# Side-chain replacements in a nanobody against an alkaline-shock protein

A helical methionine, flexible and hydrophobic, is the landmark of this site on the alkaline-shock protein from Erysipelotrichaceae. The binder modelled against it was a nanobody (VHH) of 115 residues. Nothing was tested at the bench, so all structures and effects on binding are model predictions.

Target sequence, possibly one domain of the protein: MAQEYIAMNTKEKGLVALSTEVFSSIAAVCVEEDQAVELADKKAFKNAIQSKVVNDRLHIIVNVKVKYNSNVPDVASNLQRKIYENIKHMCDIEPEEIDIRVIGFDFKE

Starting nanobody: QVQLQESGGGLVQPGGSLRLSCAASGSDSILLIMGWYRQPPGKQREWVATIRLNGSAKYADSVKGRFAISRDNAKNTVYLQMNDLKPEDTAVYYCNAITSDALSWGQGTQVTVSS

Residues are numbered sequentially along each chain, without an antibody numbering scheme. The methionine is target M90, and at the start the nanobody's I33, Y37, I98 and W105 lay against it. Nearby, nanobody L103 rested on the target's helical S25 and I26, while nanobody R52 and K58 formed salt bridges with target D92.

Each step made one replacement in the reference, the best design up to that point. A replacement was carried forward only if it improved on that reference.

## Step 1: L103F

L103F, in CDR3, underperformed the starting design in silico. Phenylalanine kept leucine's contacts with target S25 and I26 and also reached M90, as did nanobody T50. These added contacts do not explain the decline, though a broad, rigid ring may fit the helical surface less comfortably than leucine.

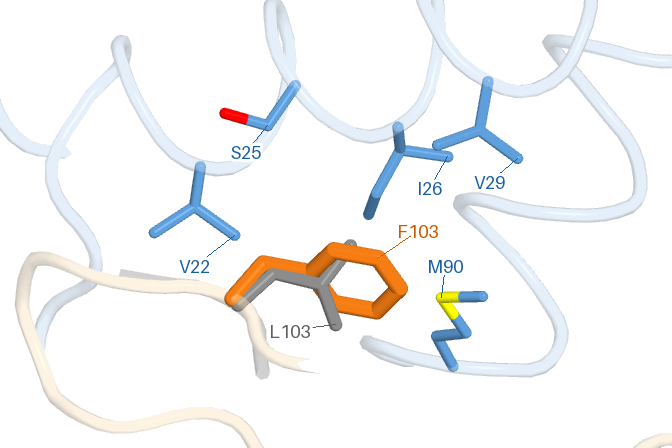
L103F beside target S25, I26 and M90, with the old side chain in gray, the new one in orange and target residues in blue. Throughout, dashed lines are the polar contacts of just the one model drawn; the description keeps to bonds found in a majority of the models.

## Step 2: L103E

With L103E, the nanobody was predicted to bind far more weakly. Leucine had covered target S25 and I26, whereas the glutamate variant could not be placed reliably on the target. Burying a carboxylate against isoleucine would cost it water without supplying a charged partner, a likely reason for the loss.

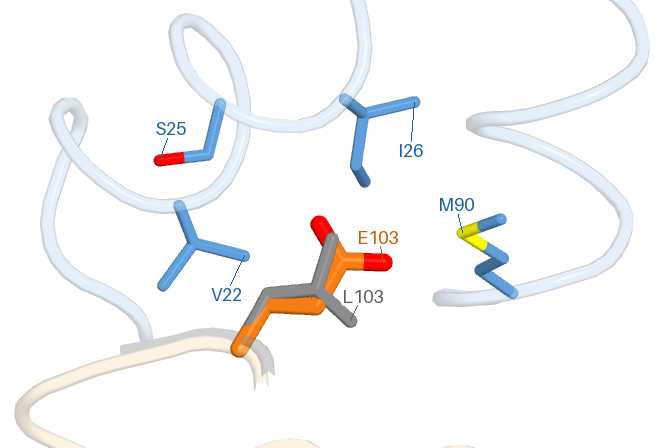
L103E laid onto the earlier design's pose, near target V22, S25, I26 and M90.

## Step 3: N96G

The CDR3 replacement N96G was far inferior by the score. Asparagine had only grazed target M90, and glycine made no lasting contact, although nanobody L103 now reached the methionine. So small a contact change hardly accounts for the effect. Removing the side chain may have left a gap or loosened the base of the loop.

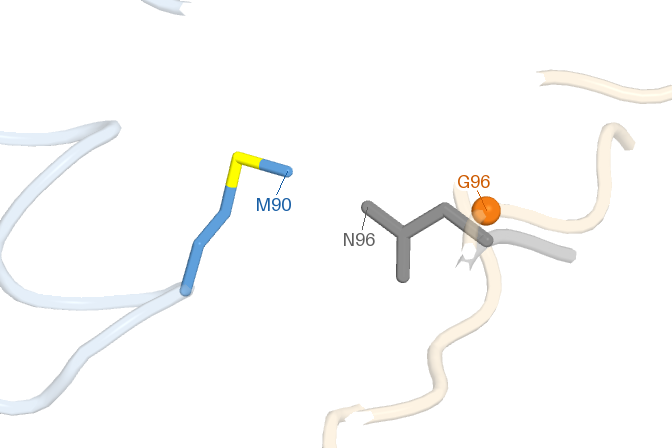
N96G and target M90.

## Step 4: N54D

N54D, in CDR2, was predicted to stabilize the complex and became the reference. Asparagine had formed a hydrogen bond with target E12, while aspartate, whose charge would repel glutamate, had no consistent partner. Elsewhere, nanobody Y37 gained a hydrogen bond to target N86, and nanobody T50 settled against M90. The benefit may therefore have come indirectly, from a small adjustment in how the nanobody sat.

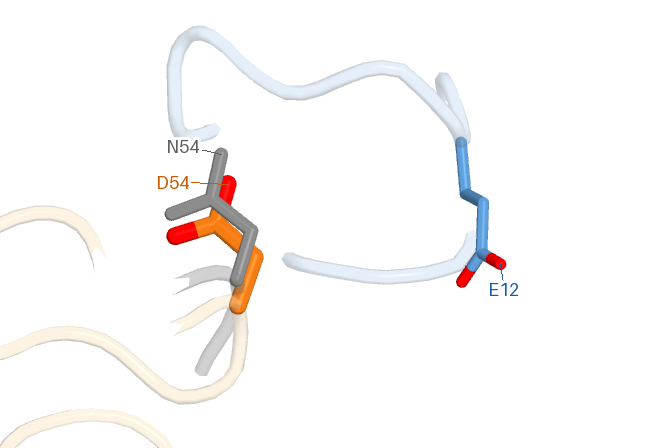
N54D and target E12.

## Step 5: S100A

S100A left predicted binding essentially unchanged, so serine stayed. This CDR3 position formed a backbone-to-backbone hydrogen bond with target strand residue S19, and alanine preserved it, as expected for a bond that needs no side-chain hydroxyl. Nanobody D54 also came against target E12, and nanobody K58 approached the like-charged target K88, with no evident net effect.

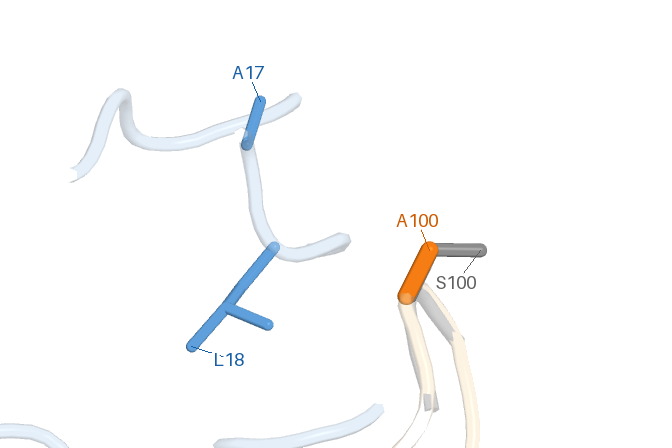
S100A beside target A17 and L18.

## Step 6: D101E

In silico, the CDR3 replacement D101E performed about as well as the reference and was not kept. Aspartate had brushed target S19, E21 and V22. The longer glutamate reached target Y5, lying against it and forming a hydrogen bond, while nanobody K58 again neared target K88. The new bond may have done little more than replace bonds to water.

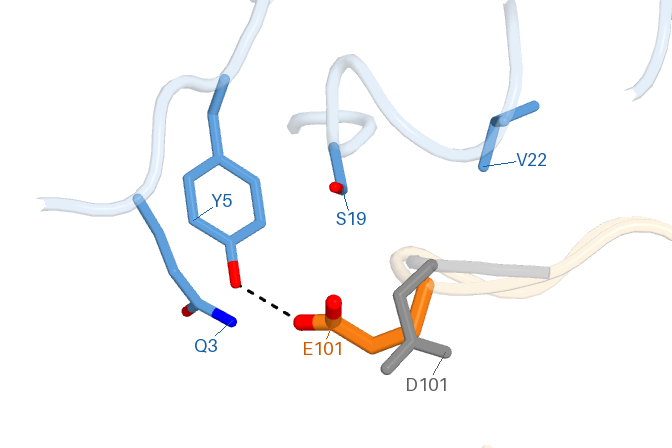
D101E among target Q3, Y5, S19 and V22.

## Step 7: L103I

The nanobody carrying L103I was predicted to bind more weakly. Leucine's packing against target S25 and I26 gave way to glancing contacts with I26 and M90. The Y37 bond to target N86 and the T50 contact with M90 also disappeared. Isoleucine is just as hydrophobic but branches closer to the backbone, which suggests that shape matters here too.

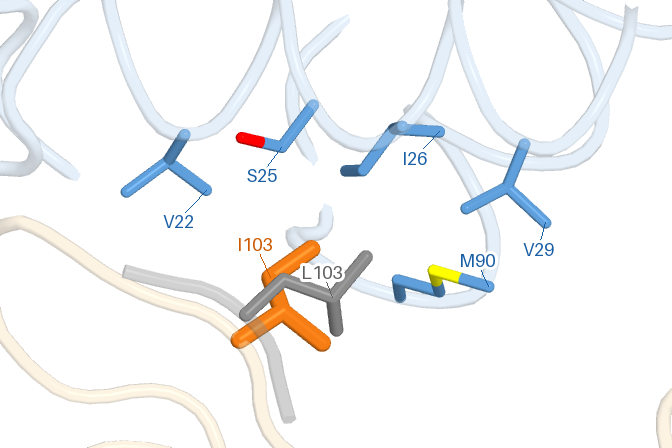
L103I near target S25, I26 and M90.

## Step 8: A102G

A102G, also in CDR3, underperformed by a wide margin in silico. Alanine and glycine both skimmed target V22, and nanobody S100 even gained a backbone hydrogen bond to target S19. The contacts offer no explanation. Glycine allows many more backbone conformations, so the loop may have become harder to hold in its bound shape.

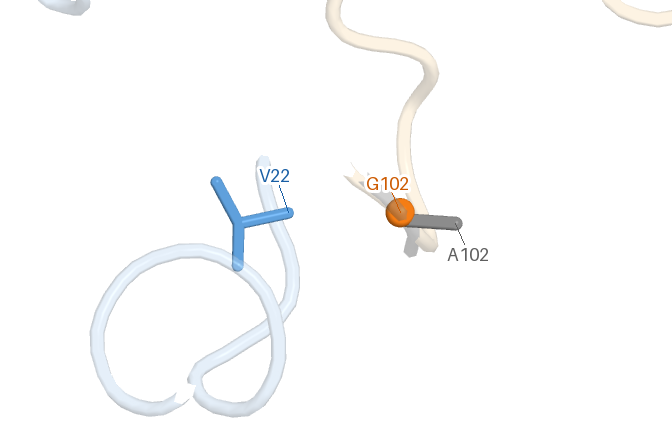
A102G and target V22.

## Step 9: L103F

L103F, now made in the design carrying N54D, was predicted to destabilize the complex greatly. As before, the ring added target M90 to leucine's contacts with S25 and I26. This time framework Q44 lost its hydrogen bond to target K82, and nanobody T50 lost its packing against M90. Accommodating the ring may have disturbed other parts of the interface.

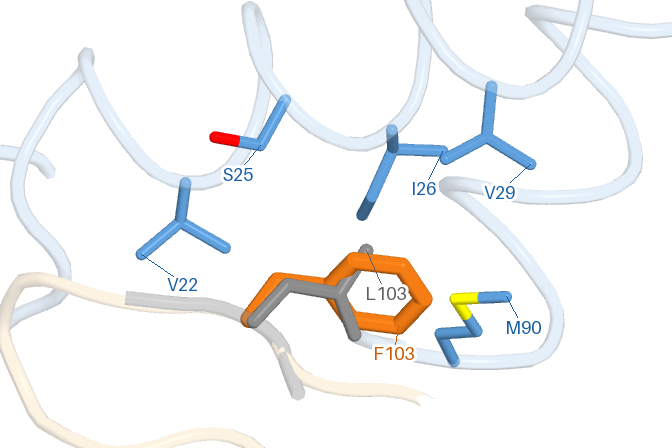
L103F among target V22, S25, I26, V29 and M90.

## Step 10: K58Y

By the score, the CDR2 replacement K58Y was inferior to the reference. Lysine had formed a salt bridge with D92 in a target loop, whereas tyrosine found no stable partner, and nanobody T50 slipped off M90. A flexible, positive side chain appears better suited to this acidic spot than a neutral ring.

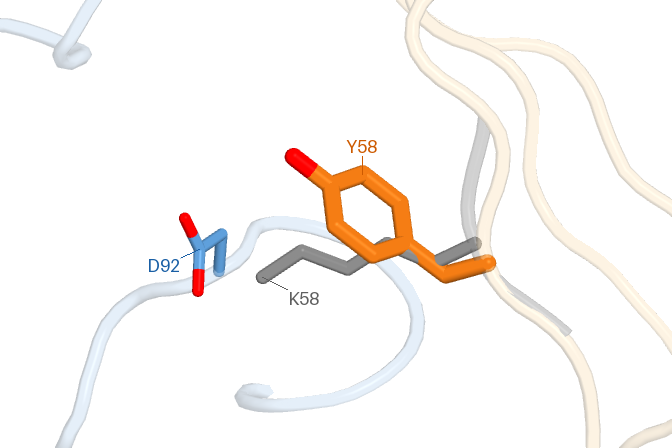
K58Y and target D92.

## Step 11: I33V

Predicted binding weakened with I33V, in CDR1. Isoleucine had nestled against target M8, M90 and C91, but valine, one carbon smaller, only brushed the methionines. Nanobody T50 again lost its packing against M90. The extra carbon probably helps fill the space among these sulfur-containing, largely nonpolar side chains.

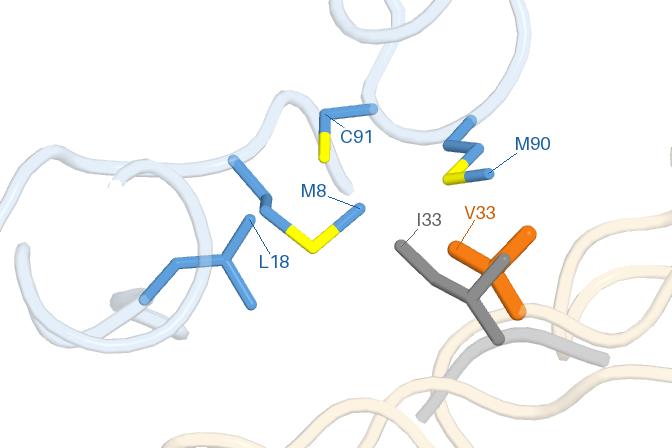
I33V among target M8, L18, M90 and C91.

## Step 12: R52V

R52V, in CDR2, underperformed the reference in silico. Arginine had formed hydrogen bonds with the backbone of target N9 and C91, while valine kept no regular contact. The Y37 bond to target N86 and the T50 packing against M90 were lost too. Valine has neither arginine's reach nor its hydrogen-bond donors, which likely explains the result.

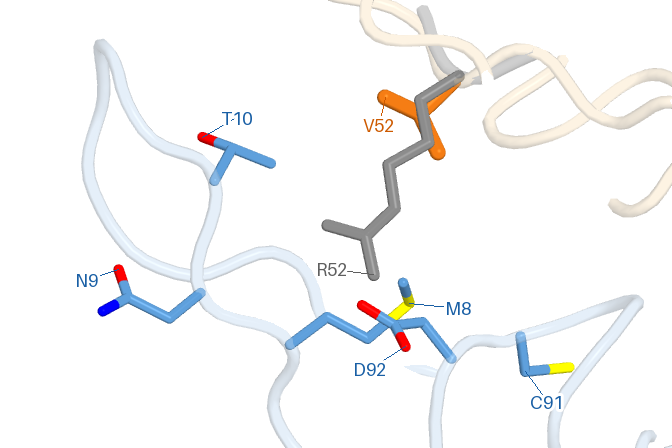
R52V near target M8, N9, C91 and D92.

## Step 13: I98K

The CDR3 replacement I98K was predicted to destabilize the complex severely. Isoleucine had lain against target V22 and M90, and with lysine the model found no dependable binding arrangement. This nonpolar patch probably offers nothing to compensate a buried positive charge.

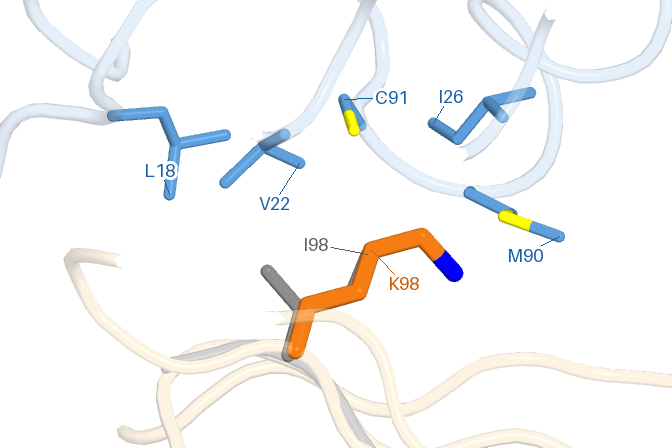
I98K laid onto the earlier design's pose, near target V22, I26 and M90.

## Step 14: T50I

With T50I, in CDR2, the design was expected to bind much more weakly. Threonine had both bonded to the backbone of target H89 and rested against M90. Isoleucine made only marginal contact with either, although nanobody L103 reached M90. Swapping the hydroxyl for a bulkier hydrocarbon group removed the hydrogen bond and may have crowded the site.

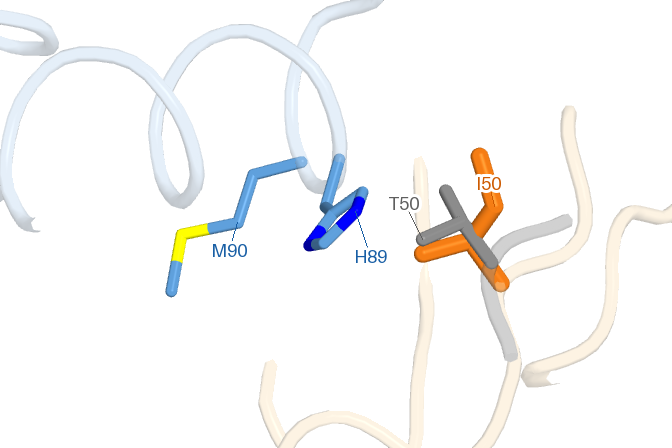
T50I beside target H89 and M90.

## Step 15: I98H

I98H proved far inferior by the score. In place of isoleucine's contacts with target V22 and M90, histidine gave a complex whose geometry was uncertain. Histidine is often neutral, so charge alone is unlikely to explain both this result and that of lysine. The position seems to need a compact, nonpolar side chain.

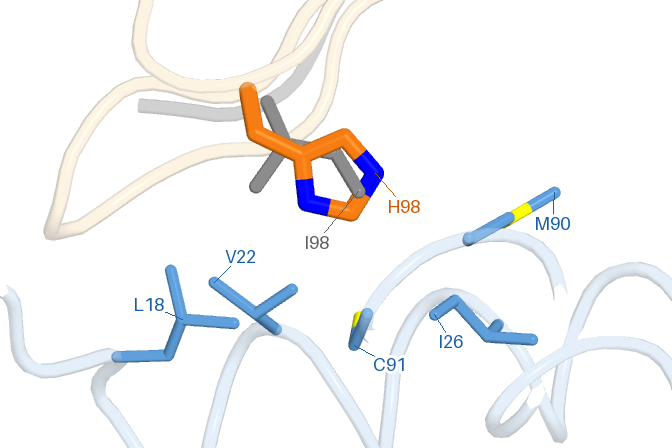
I98H near target L18, V22, I26, M90 and C91.

## Step 16: N96F

N96F outperformed the reference in silico and joined N54D in the new reference. Where asparagine had scarcely met target M90, phenylalanine lay firmly against it, and nanobody L103 gained contact with M90 as well. Aromatic rings pair well with methionine's polarizable sulfur. Taken with the glycine result, this suggests a space at the base of CDR3 that benefits from being filled.

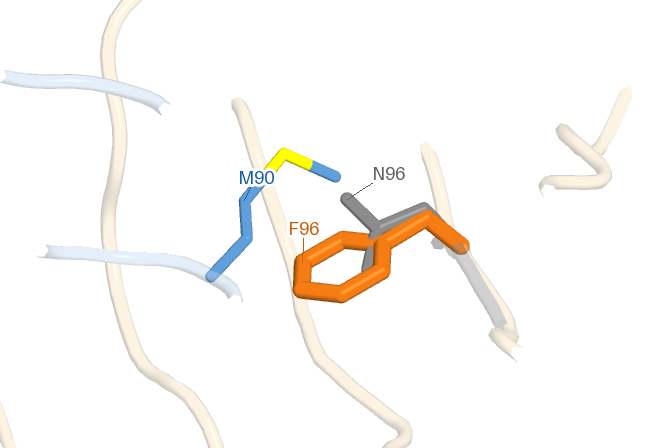
N96F and target M90.

## Step 17: T50N

T50N was predicted to bind more weakly than the updated reference. Asparagine kept the hydrogen bond to the backbone of target H89 and added another to the backbone of M90, but gave up threonine's packing against the methionine. Alongside the isoleucine result, this suggests that threonine suits the position by combining a hydroxyl and a methyl group in little space.

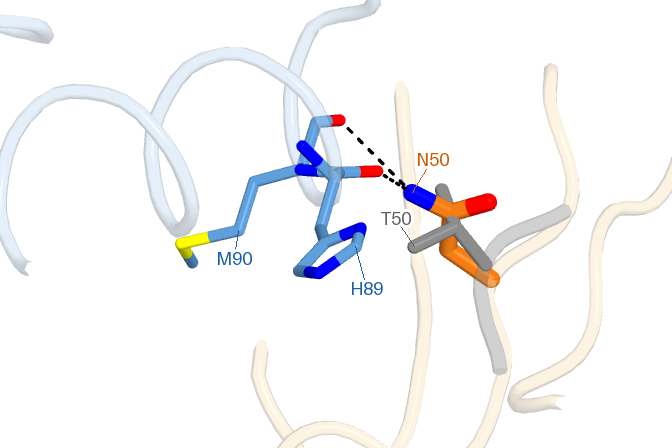
T50N beside target H89 and M90.

## The resulting design

The best design was N54D+N96F. It was far superior to the starting nanobody by the score, and its interface was predicted with confidence.

Final nanobody: QVQLQESGGGLVQPGGSLRLSCAASGSDSILLIMGWYRQPPGKQREWVATIRLDGSAKYADSVKGRFAISRDNAKNTVYLQMNDLKPEDTAVYYCFAITSDALSWGQGTQVTVSS

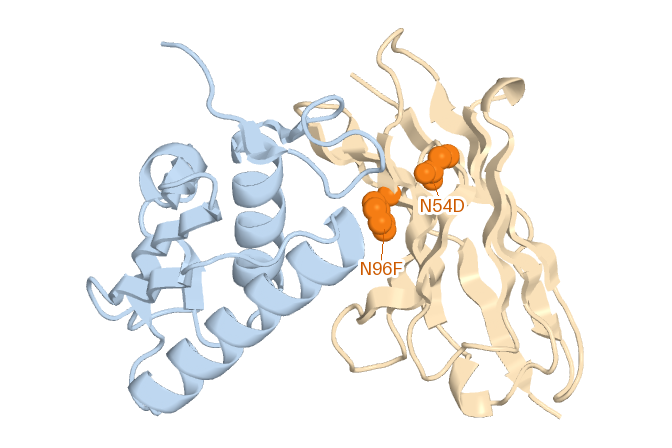
The whole final complex, with the target in pale blue, the nanobody in pale orange and the side chains that differ from the start as orange spheres.

## What this target wants from a binder

The predictions favor close, mostly nonpolar packing around target M90 and the neighboring V22 and I26. On the nanobody, that meant isoleucine at 33 and 98, phenylalanine at 96 and leucine at 103. Framework Y37 and W105 completed the enclosure but were not varied. Shape mattered, since a ring helped at 96 and hurt at 103.

Around this core, the predictions favor threonine at 50 for the target's H89 backbone and M90, arginine at 52 for the N9 and C91 backbone, and lysine at 58 for D92. Aspartate was preferred to asparagine at 54, apparently indirectly. Position 100 tolerated alanine and 101 tolerated glutamate, both without gain.

The predictions argue against charge at 98 or 103, histidine at 98, glycine at 96 or 102, and shortening the side chain at 33. They also caution against judging a replacement by added contacts alone, because a new hydrogen bond brought no net benefit at either 50 or 101.